Remodelling a minibinder against S-adenosylmethionine decarboxylase

The starting design was a helical minibinder of 64 residues that laid its first and third helices against the S-adenosylmethionine decarboxylase proenzyme of a Bdellovibrionales bacterium. All structures and binding effects here are model predictions, and experiments might show otherwise.

Target sequence: METQEIGEHYLLEFIGCNVLRLQECETIRPALVRAAKAGNASIVGEQFHQFTPFGVTGVLLLAESHISIHTWPEHALAAVDIFTCGDTMNPDRIVRELREYLEATEVQIRIMKRTQRVPEDDYSISS

Starting binder: GIDPSEVPPEKVERIKMAMRLLNEEGPPELREAVENAETMEDLEALSPRMRAFARERYRRLMSQ

Folding the sequences together gives this model.
């Protein structure tokens, strides 16, 4: 039996954010780009969507992985997923940069490993 | 160069509209302060109170 780690998901909830900084793509996109670069990520693409009247969902495509964000200004909340592959990125730096920009009072962090283990009874071919 | 602190008036009004909606069910004094805000600096000064209200809303959601 062989286990191979593909990467890690950082599942982040930035809580108690400055509500003004959660509203628009115009501010979220540059902040996410700056944080990604501070974490040594190589950005190859991006897609962001502006909700009306407020709120953002978006993704940065990285050479090695991706980062996504979804904001709920009504809850002072940003949910961020950082998927890392290999060891060249610094996800802790990304988190610190985002916390500083969002002025979050708390960050909840869960780290989920992605492994390429094929358990005989867990494999599924259905959607 | 670029003026890093300059915020267009139309952006202030757009953000103010969003804040009005976000605080619609909030404390009356916060709603009034949002209505009276005229600059981005006015809105930023309200940030701690808007954060407190939004945080309480989130806390209630998470306690279900």
């Amino acid at each position: 039996m062989e286990t191979q780690e593909i990467g890690e998901h950082y599942l982040l909830e930035f809580i108690g954010c400055n509500v003004l900084r959660l509203q628009e793509c115009e501010t979220i996109r540059p902040a996410l780009v700056r944080a990604a670069k501070a974490g040594n990520a190589s950005i190859v693409g991006e897609q962001f969507h502006q909700f009306t009247p407020f709120g953002v969902t978006g993704v940065l495509l990285l050479a090695e992985s991706h980062i996504s964000i979804h904001t709920w200004p009504e809850h002072a909340l940003a949910a961020v997923d950082i998927f890392t592959c290999g060891d060249t990125m610094n996800p802790d730096r990304i988190v610190r940069e985002l916390r500083e920009y969002l002025e979050a009072t708390e960050v909840q962090i869960r780290i989920m490993k992605r492994t390429q283990r094929v358990p005989e009874d867990d494999y599924s071919i259905s959607s | 160069g670029i003026d890093p602190s300059e915020v267009p008036p139309e952006k202030v009004e757009r953000i103010k509209m969003a804040m009005r909606l976000l605080n619609e069910e909030g404390p009356p004094e916060l709603r009034e302060a949002v209505e009276n805000a005229e600059t981005m600096e006015d809105l930023e000064a309200l940030s701690p109170r808007m954060r407190a209200f939004a945080r309480e809303r989130y806390r209630r959601l998470m306690s279900q």

The binder's M19, M40, L43, E44 and M50 gathered around target L20. Helix 1 also reached target E24, P53 and F54, while helix 3 ran past target N18 and G16 toward H75. Substitutions below are always in the binder, and the starting design served as the first lead.

Round 1 tried R14->H/R51->F. In helix 1, R14 had formed salt bridges with target E24 and E26; in helix 3, R51 had hydrogen-bonded to the backbone of target G16. The predicted hold was looser. The variant could not be placed reliably, perhaps because neither ring reproduces arginine's reach and charge.

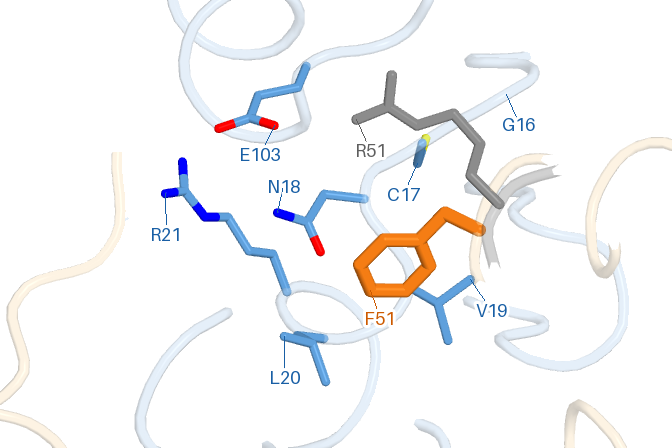
R51->F near target G16, N18 and E103, with the old side chain gray, the new one orange and target residues blue. Dashes in these pictures mark polar contacts in a single prediction; a bond that most other predictions lack is treated as absent in the text.

Round 2 made E44->F/A54->G in helix 3. E44 had hydrogen-bonded to target N18 and leaned on L20, and A54 had rested against target H75 and A76. For predicted binding, the pair was detrimental, and no dependable pose emerged. Phenylalanine cannot make that hydrogen bond, and glycine may have loosened the helix.

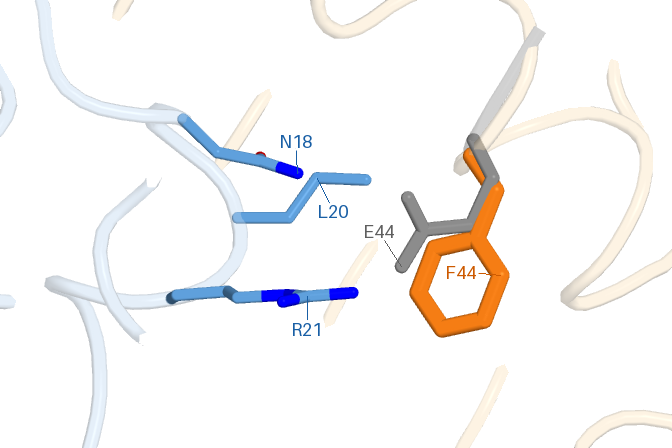
E44->F beside target N18, L20 and R21.

Round 3 combined R51->M/A54->G, altering the contacts with target G16 and with H75 and A76, respectively. Relative to the current lead, this was expected to harm binding. The placement was uncertain, though methionine's inability to donate a side-chain hydrogen bond could have contributed.

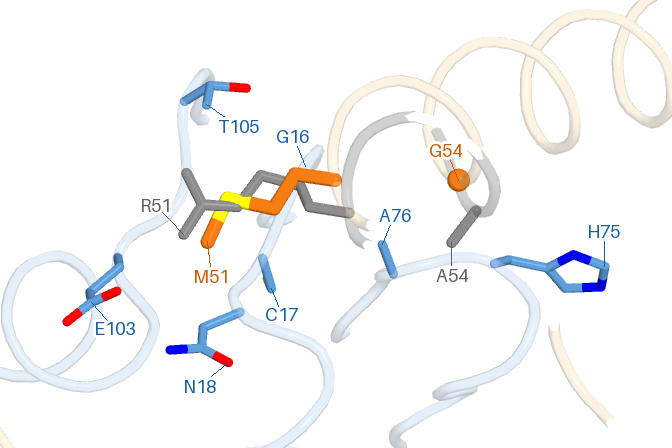
R51->M/A54->G near target G16, H75 and A76.

Round 4 introduced E44->Y/R57->H. E44 had met target N18 and L20, while R57, late in helix 3, had bonded to the backbone of target E74 and touched H75. Modelled binding deteriorated, with no clear pose. Histidine may have fallen short of that backbone, or tyrosine fitted poorly.

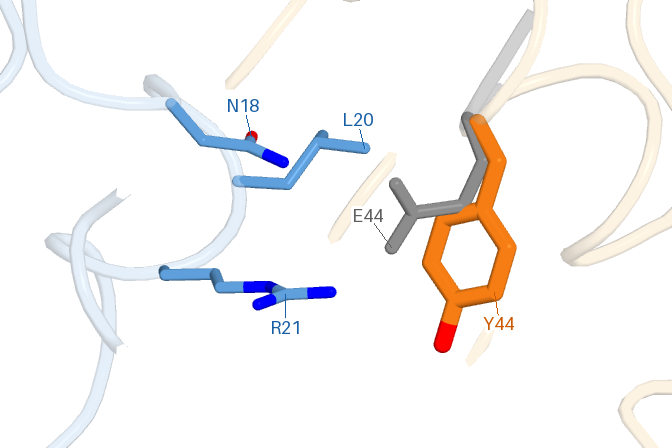
E44->Y beside target N18 and L20.

Round 5 tested M50->Q/A54->V in helix 3, where M50 had touched target L20 and A54 target H75 and A76. Predicted binding was roughly preserved, and the current lead stayed. In a shifted pose, Q50 grazed target V19 and V54 sat against target G16 and A76. Helix 1 traded contacts, with binder I15 reaching target L20 as binder M19 left it, so gains and losses may have cancelled.

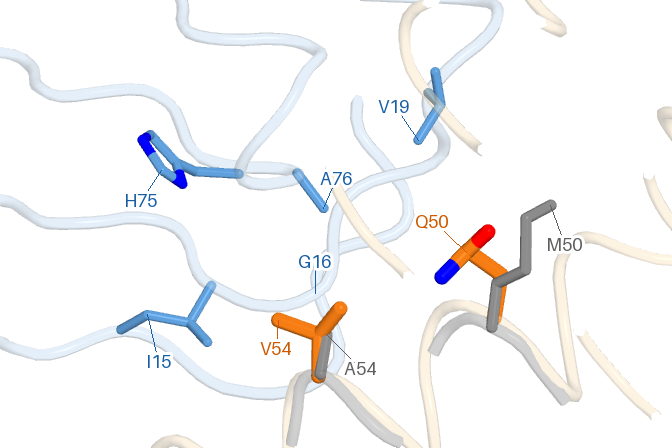
M50->Q/A54->V near target G16, V19 and A76.

Round 6 brought L21->R/M50->L. L21 in helix 1 had lain against target P53, and M50 against target L20. The computed hold was far tighter, and this became the current lead. R21 now lay along target F54 and E74, while L50 made no lasting contact. The pose shifted, bringing binder R14 onto target P53 and binder I15 onto target L20 and Q23, which binder M19 released. Arginine plausibly suited its site by offering a long stem to the aromatic ring and a positive tip near the glutamate. A similar exchange of contacts had brought no gain in round 5, which points toward R21, although neither substitution was tested alone.

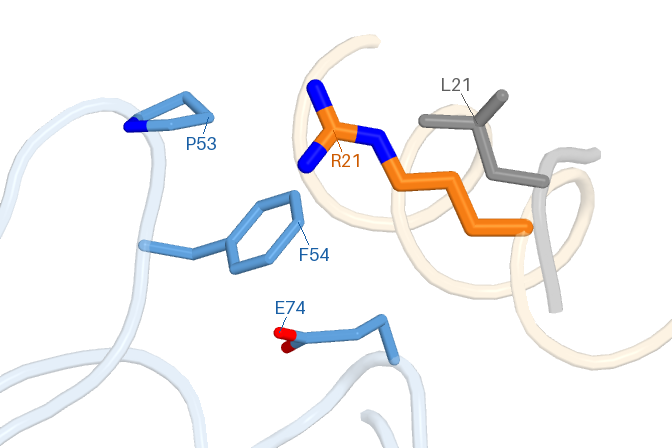
L21->R among target P53, F54 and E74.

Round 7 applied L22->I/E44->Q to this new lead. L22 in helix 1 had nestled against target E74, H75 and A76, and E44 against target L20. For modelled binding, the pair was strongly detrimental. Both new residues kept those partners, but binder M19 lost target V19 and binder L43 lost target L20. Altered branching or charge may have disturbed neighbouring packing, though the contacts hardly explain so large a drop.

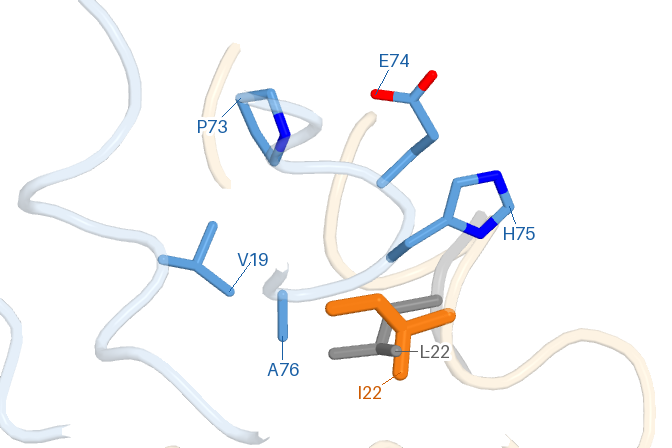
L22->I against target E74, H75 and A76.

Round 8 tried L43->W/R59->N in helix 3. L43 had touched target L20, and R59 had formed a salt bridge with target E106. This was predicted to be much worse for binding than the current lead, and no trustworthy pose resulted. Tryptophan may have crowded the site, and asparagine cannot supply the charge.

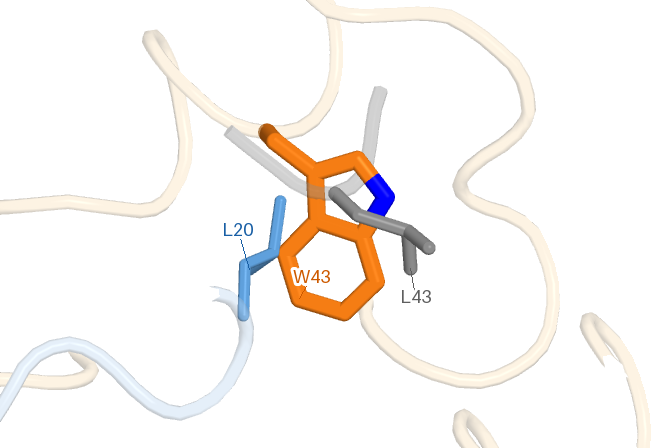
L43->W beside target L20.

Round 9 made K11->L/R51->E. K11 in helix 1 had only brushed target E24, whereas R51 had lain across target G16, C17, N18 and T105 and engaged E103 through both backbone and carboxylate. Predicted binding deteriorated sharply. The binder adopted a different pose, its L11 against target L11 and R110 and its E51 with target S65, H66 and R114. Repulsion from target E103 could have disfavoured the original site.

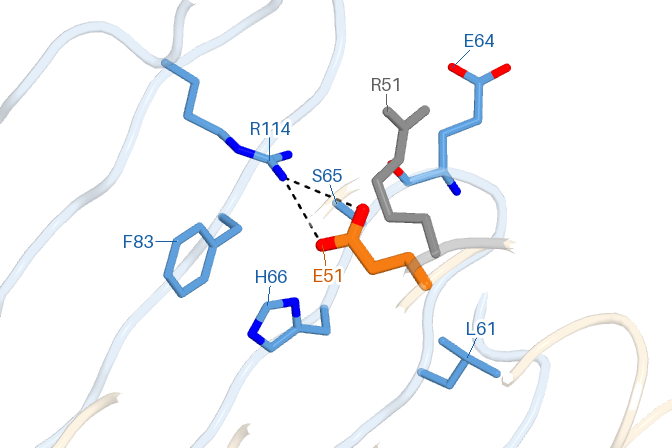
R51->E with target S65, H66 and R114.

Round 10 combined R51->G/A54->Q. R51 had held that network around target E103, and A54 had skimmed target G16, H75 and A76. Computed binding was severely impaired, leaving the placement unresolved. Glycine removes the whole arginine side chain, and glutamine may have been too long for its spot.

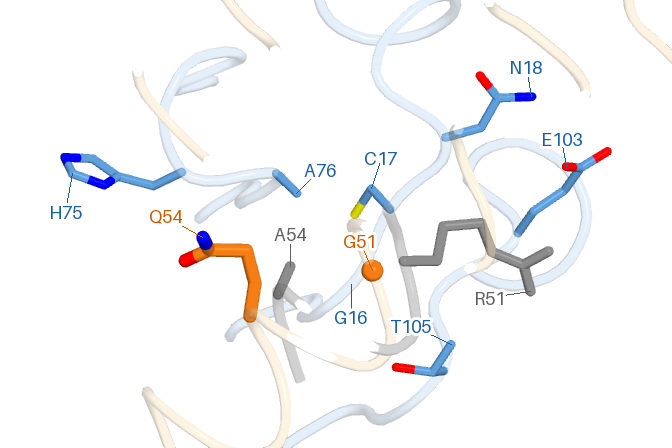
R51->G/A54->Q near target G16, A76 and E103.

Round 11 introduced L43->G/Y58->K. L43 had met target L20, while Y58, late in helix 3, had hydrogen-bonded to target E13 and covered target I15. The predicted hold was far looser, with no convincing pose. Stripping packing surface from both ends of the helix is a reasonable explanation.

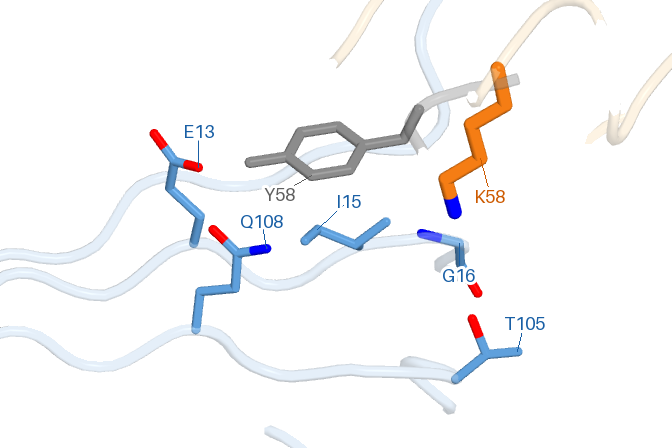
Y58->K near target E13, I15 and Q108.

Round 12 tested V7->L/S47->Y. V7, in a loop, had no persistent target contact, and S47 in helix 3 had lightly touched target N18 and E103. For predicted binding, this was highly detrimental. No reliable pose was found; I suspect tyrosine was too bulky for the space serine had occupied.

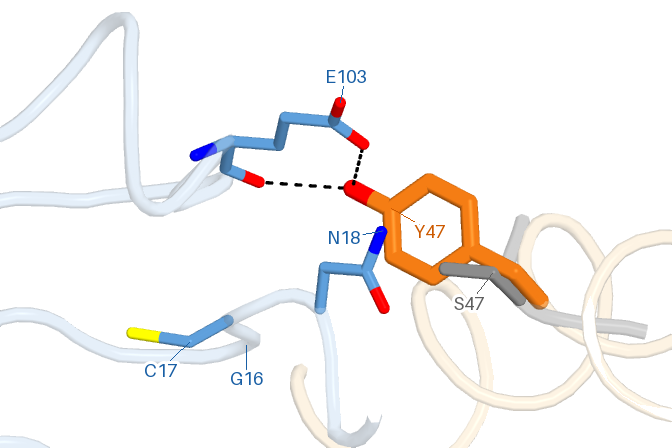
S47->Y near target N18 and E103.

Round 13 brought R51->S/R59->A, replacing the arginines paired with target E103 and E106. Against the current lead, it was expected to weaken binding greatly. The pose shifted, S51 hydrogen-bonded to the backbone of target C17 and V19, and A59 made no stable contact. Helix 1 also rearranged, losing packing against target P53. The new bonds apparently could not repay the lost charge pairs.

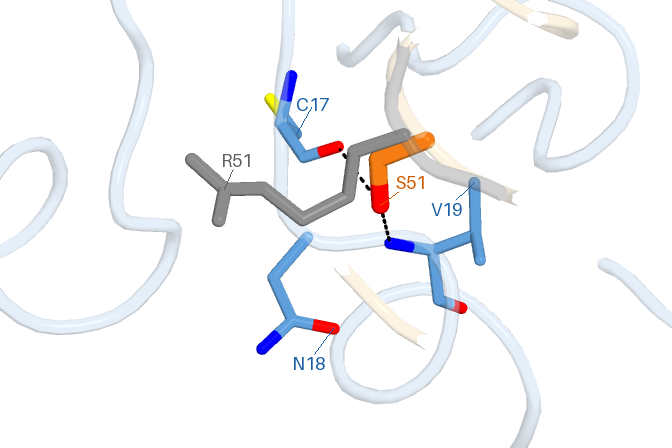
R51->S with target C17, N18 and V19.

Round 14 made L43->N/E44->N, at neighbours that had both rested on target L20. Modelled binding deteriorated badly, and the binder had no well-defined position. Short polar amides probably made poor partners for that leucine.

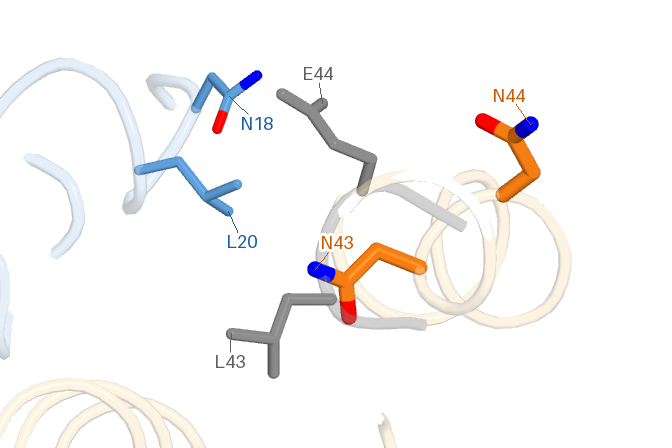
L43->N/E44->N beside target N18 and L20.

Round 15 tried A18->H/R51->L. A18 in helix 1 had tucked against target F54 and P73, and R51 had stretched from target G16 to E103. Predicted binding was heavily impaired, without a credible pose. Histidine may have overfilled the alanine's niche, while leucine offered no charge for the glutamate.

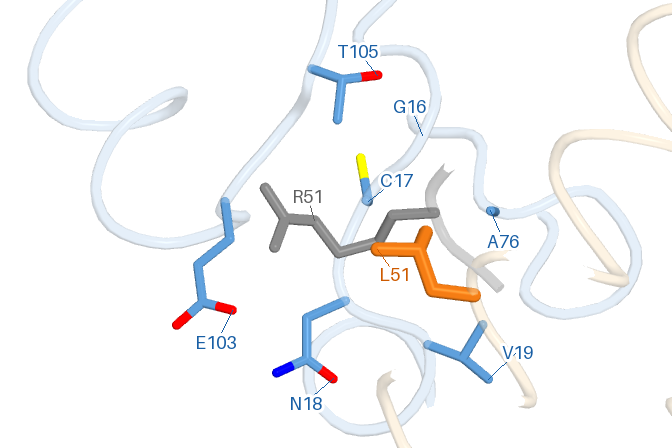
R51->L near target G16, N18 and E103.

Round 16 combined M40->I/F53->Y in helix 3. M40 had touched target L20, and F53 had made no sustained target contact. The predicted hold was tighter, and both substitutions passed into the current lead. I40 still met target L20, and Y53 stayed off the interface. The contacts do not explain the gain, though a less flexible side chain at position 40 might have helped.

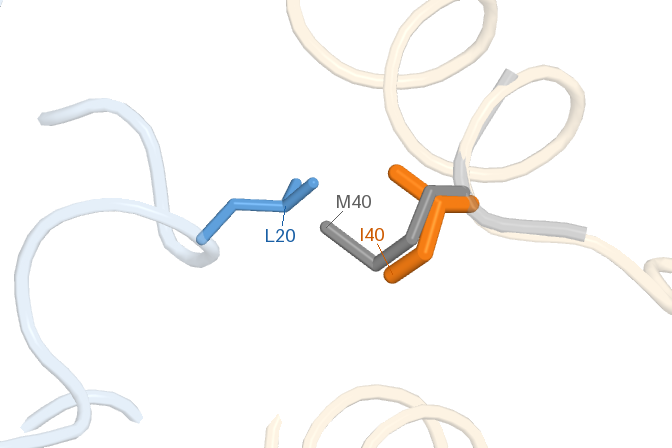
M40->I beside target L20.

Round 17 introduced L43->W/R59->L, where L43 had contacted target L20 and R59 had paired with target E106. For computed binding, this was very detrimental. As in round 8, the pose was indeterminate, and added bulk, lost charge or both could have been responsible.

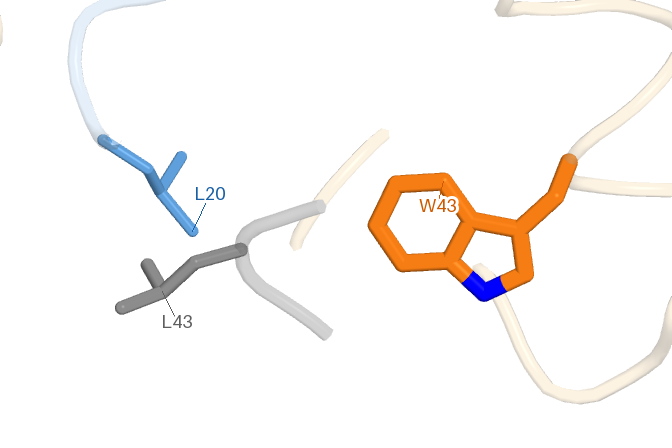
L43->W next to target L20.

Round 18 tested I15->M/E44->D. Binder I15 in helix 1 had lain against target L20 and Q23, and E44 against target L20. Relative to the current lead, this was predicted to weaken binding. M15 kept its partners and added a backbone hydrogen bond to target Q23, but D44 only grazed target N18 and L20. Binder L22 and Y58 also lost packing against target A76 and Q108, respectively. Aspartate's shorter reach may have outweighed the new bond.

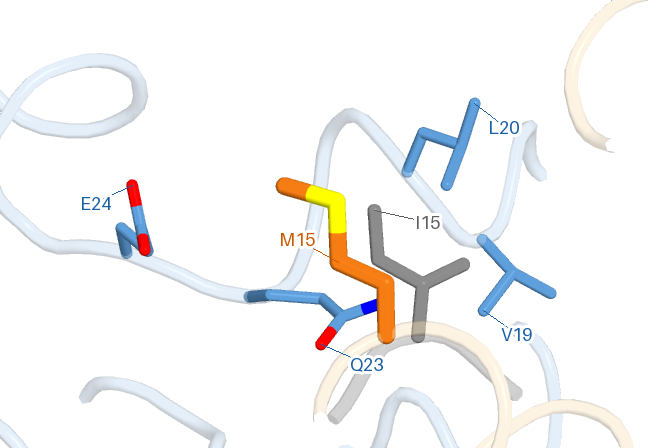
I15->M near target L20 and Q23.

The best design was that of round 16, carrying L21->R/M40->I/M50->L/F53->Y. Its predicted binding was far better than that of the starting design, and its interface was modelled with confidence.

Final binder: GIDPSEVPPEKVERIKMAMRRLNEEGPPELREAVENAETIEDLEALSPRLRAYARERYRRLMSQ

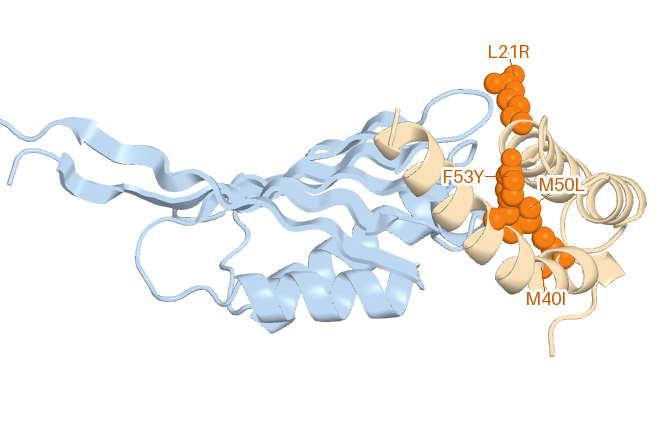
The whole final complex, with the target pale blue, the binder pale orange and side chains that differ from the start as orange spheres.

Because substitutions came in pairs, what this target wants at any single position remains an inference. The predictions favour a largely aliphatic cradle for target L20, built from binder I15, I40, L43 and the stem of E44. Along helix 1, they favour a small A18 against target F54 and P73, a long cationic R21 beside target F54 and E74, L22 against target E74 to A76, and R14 paired with target E24. Along helix 3, they favour arginines facing an acidic edge, with R51 at target E103 and R55 and R59 at target E106, plus Y58 covering target I15 and hydrogen-bonding to target E13 and Q108.

The predictions argue against replacing binder L43, E44, R51 or R59, since every variant that did so fell behind. They also suggest avoiding bulky rings at binder positions 18 and 47 and glycine within helix 3, and treating even conservative swaps around target L20 with caution.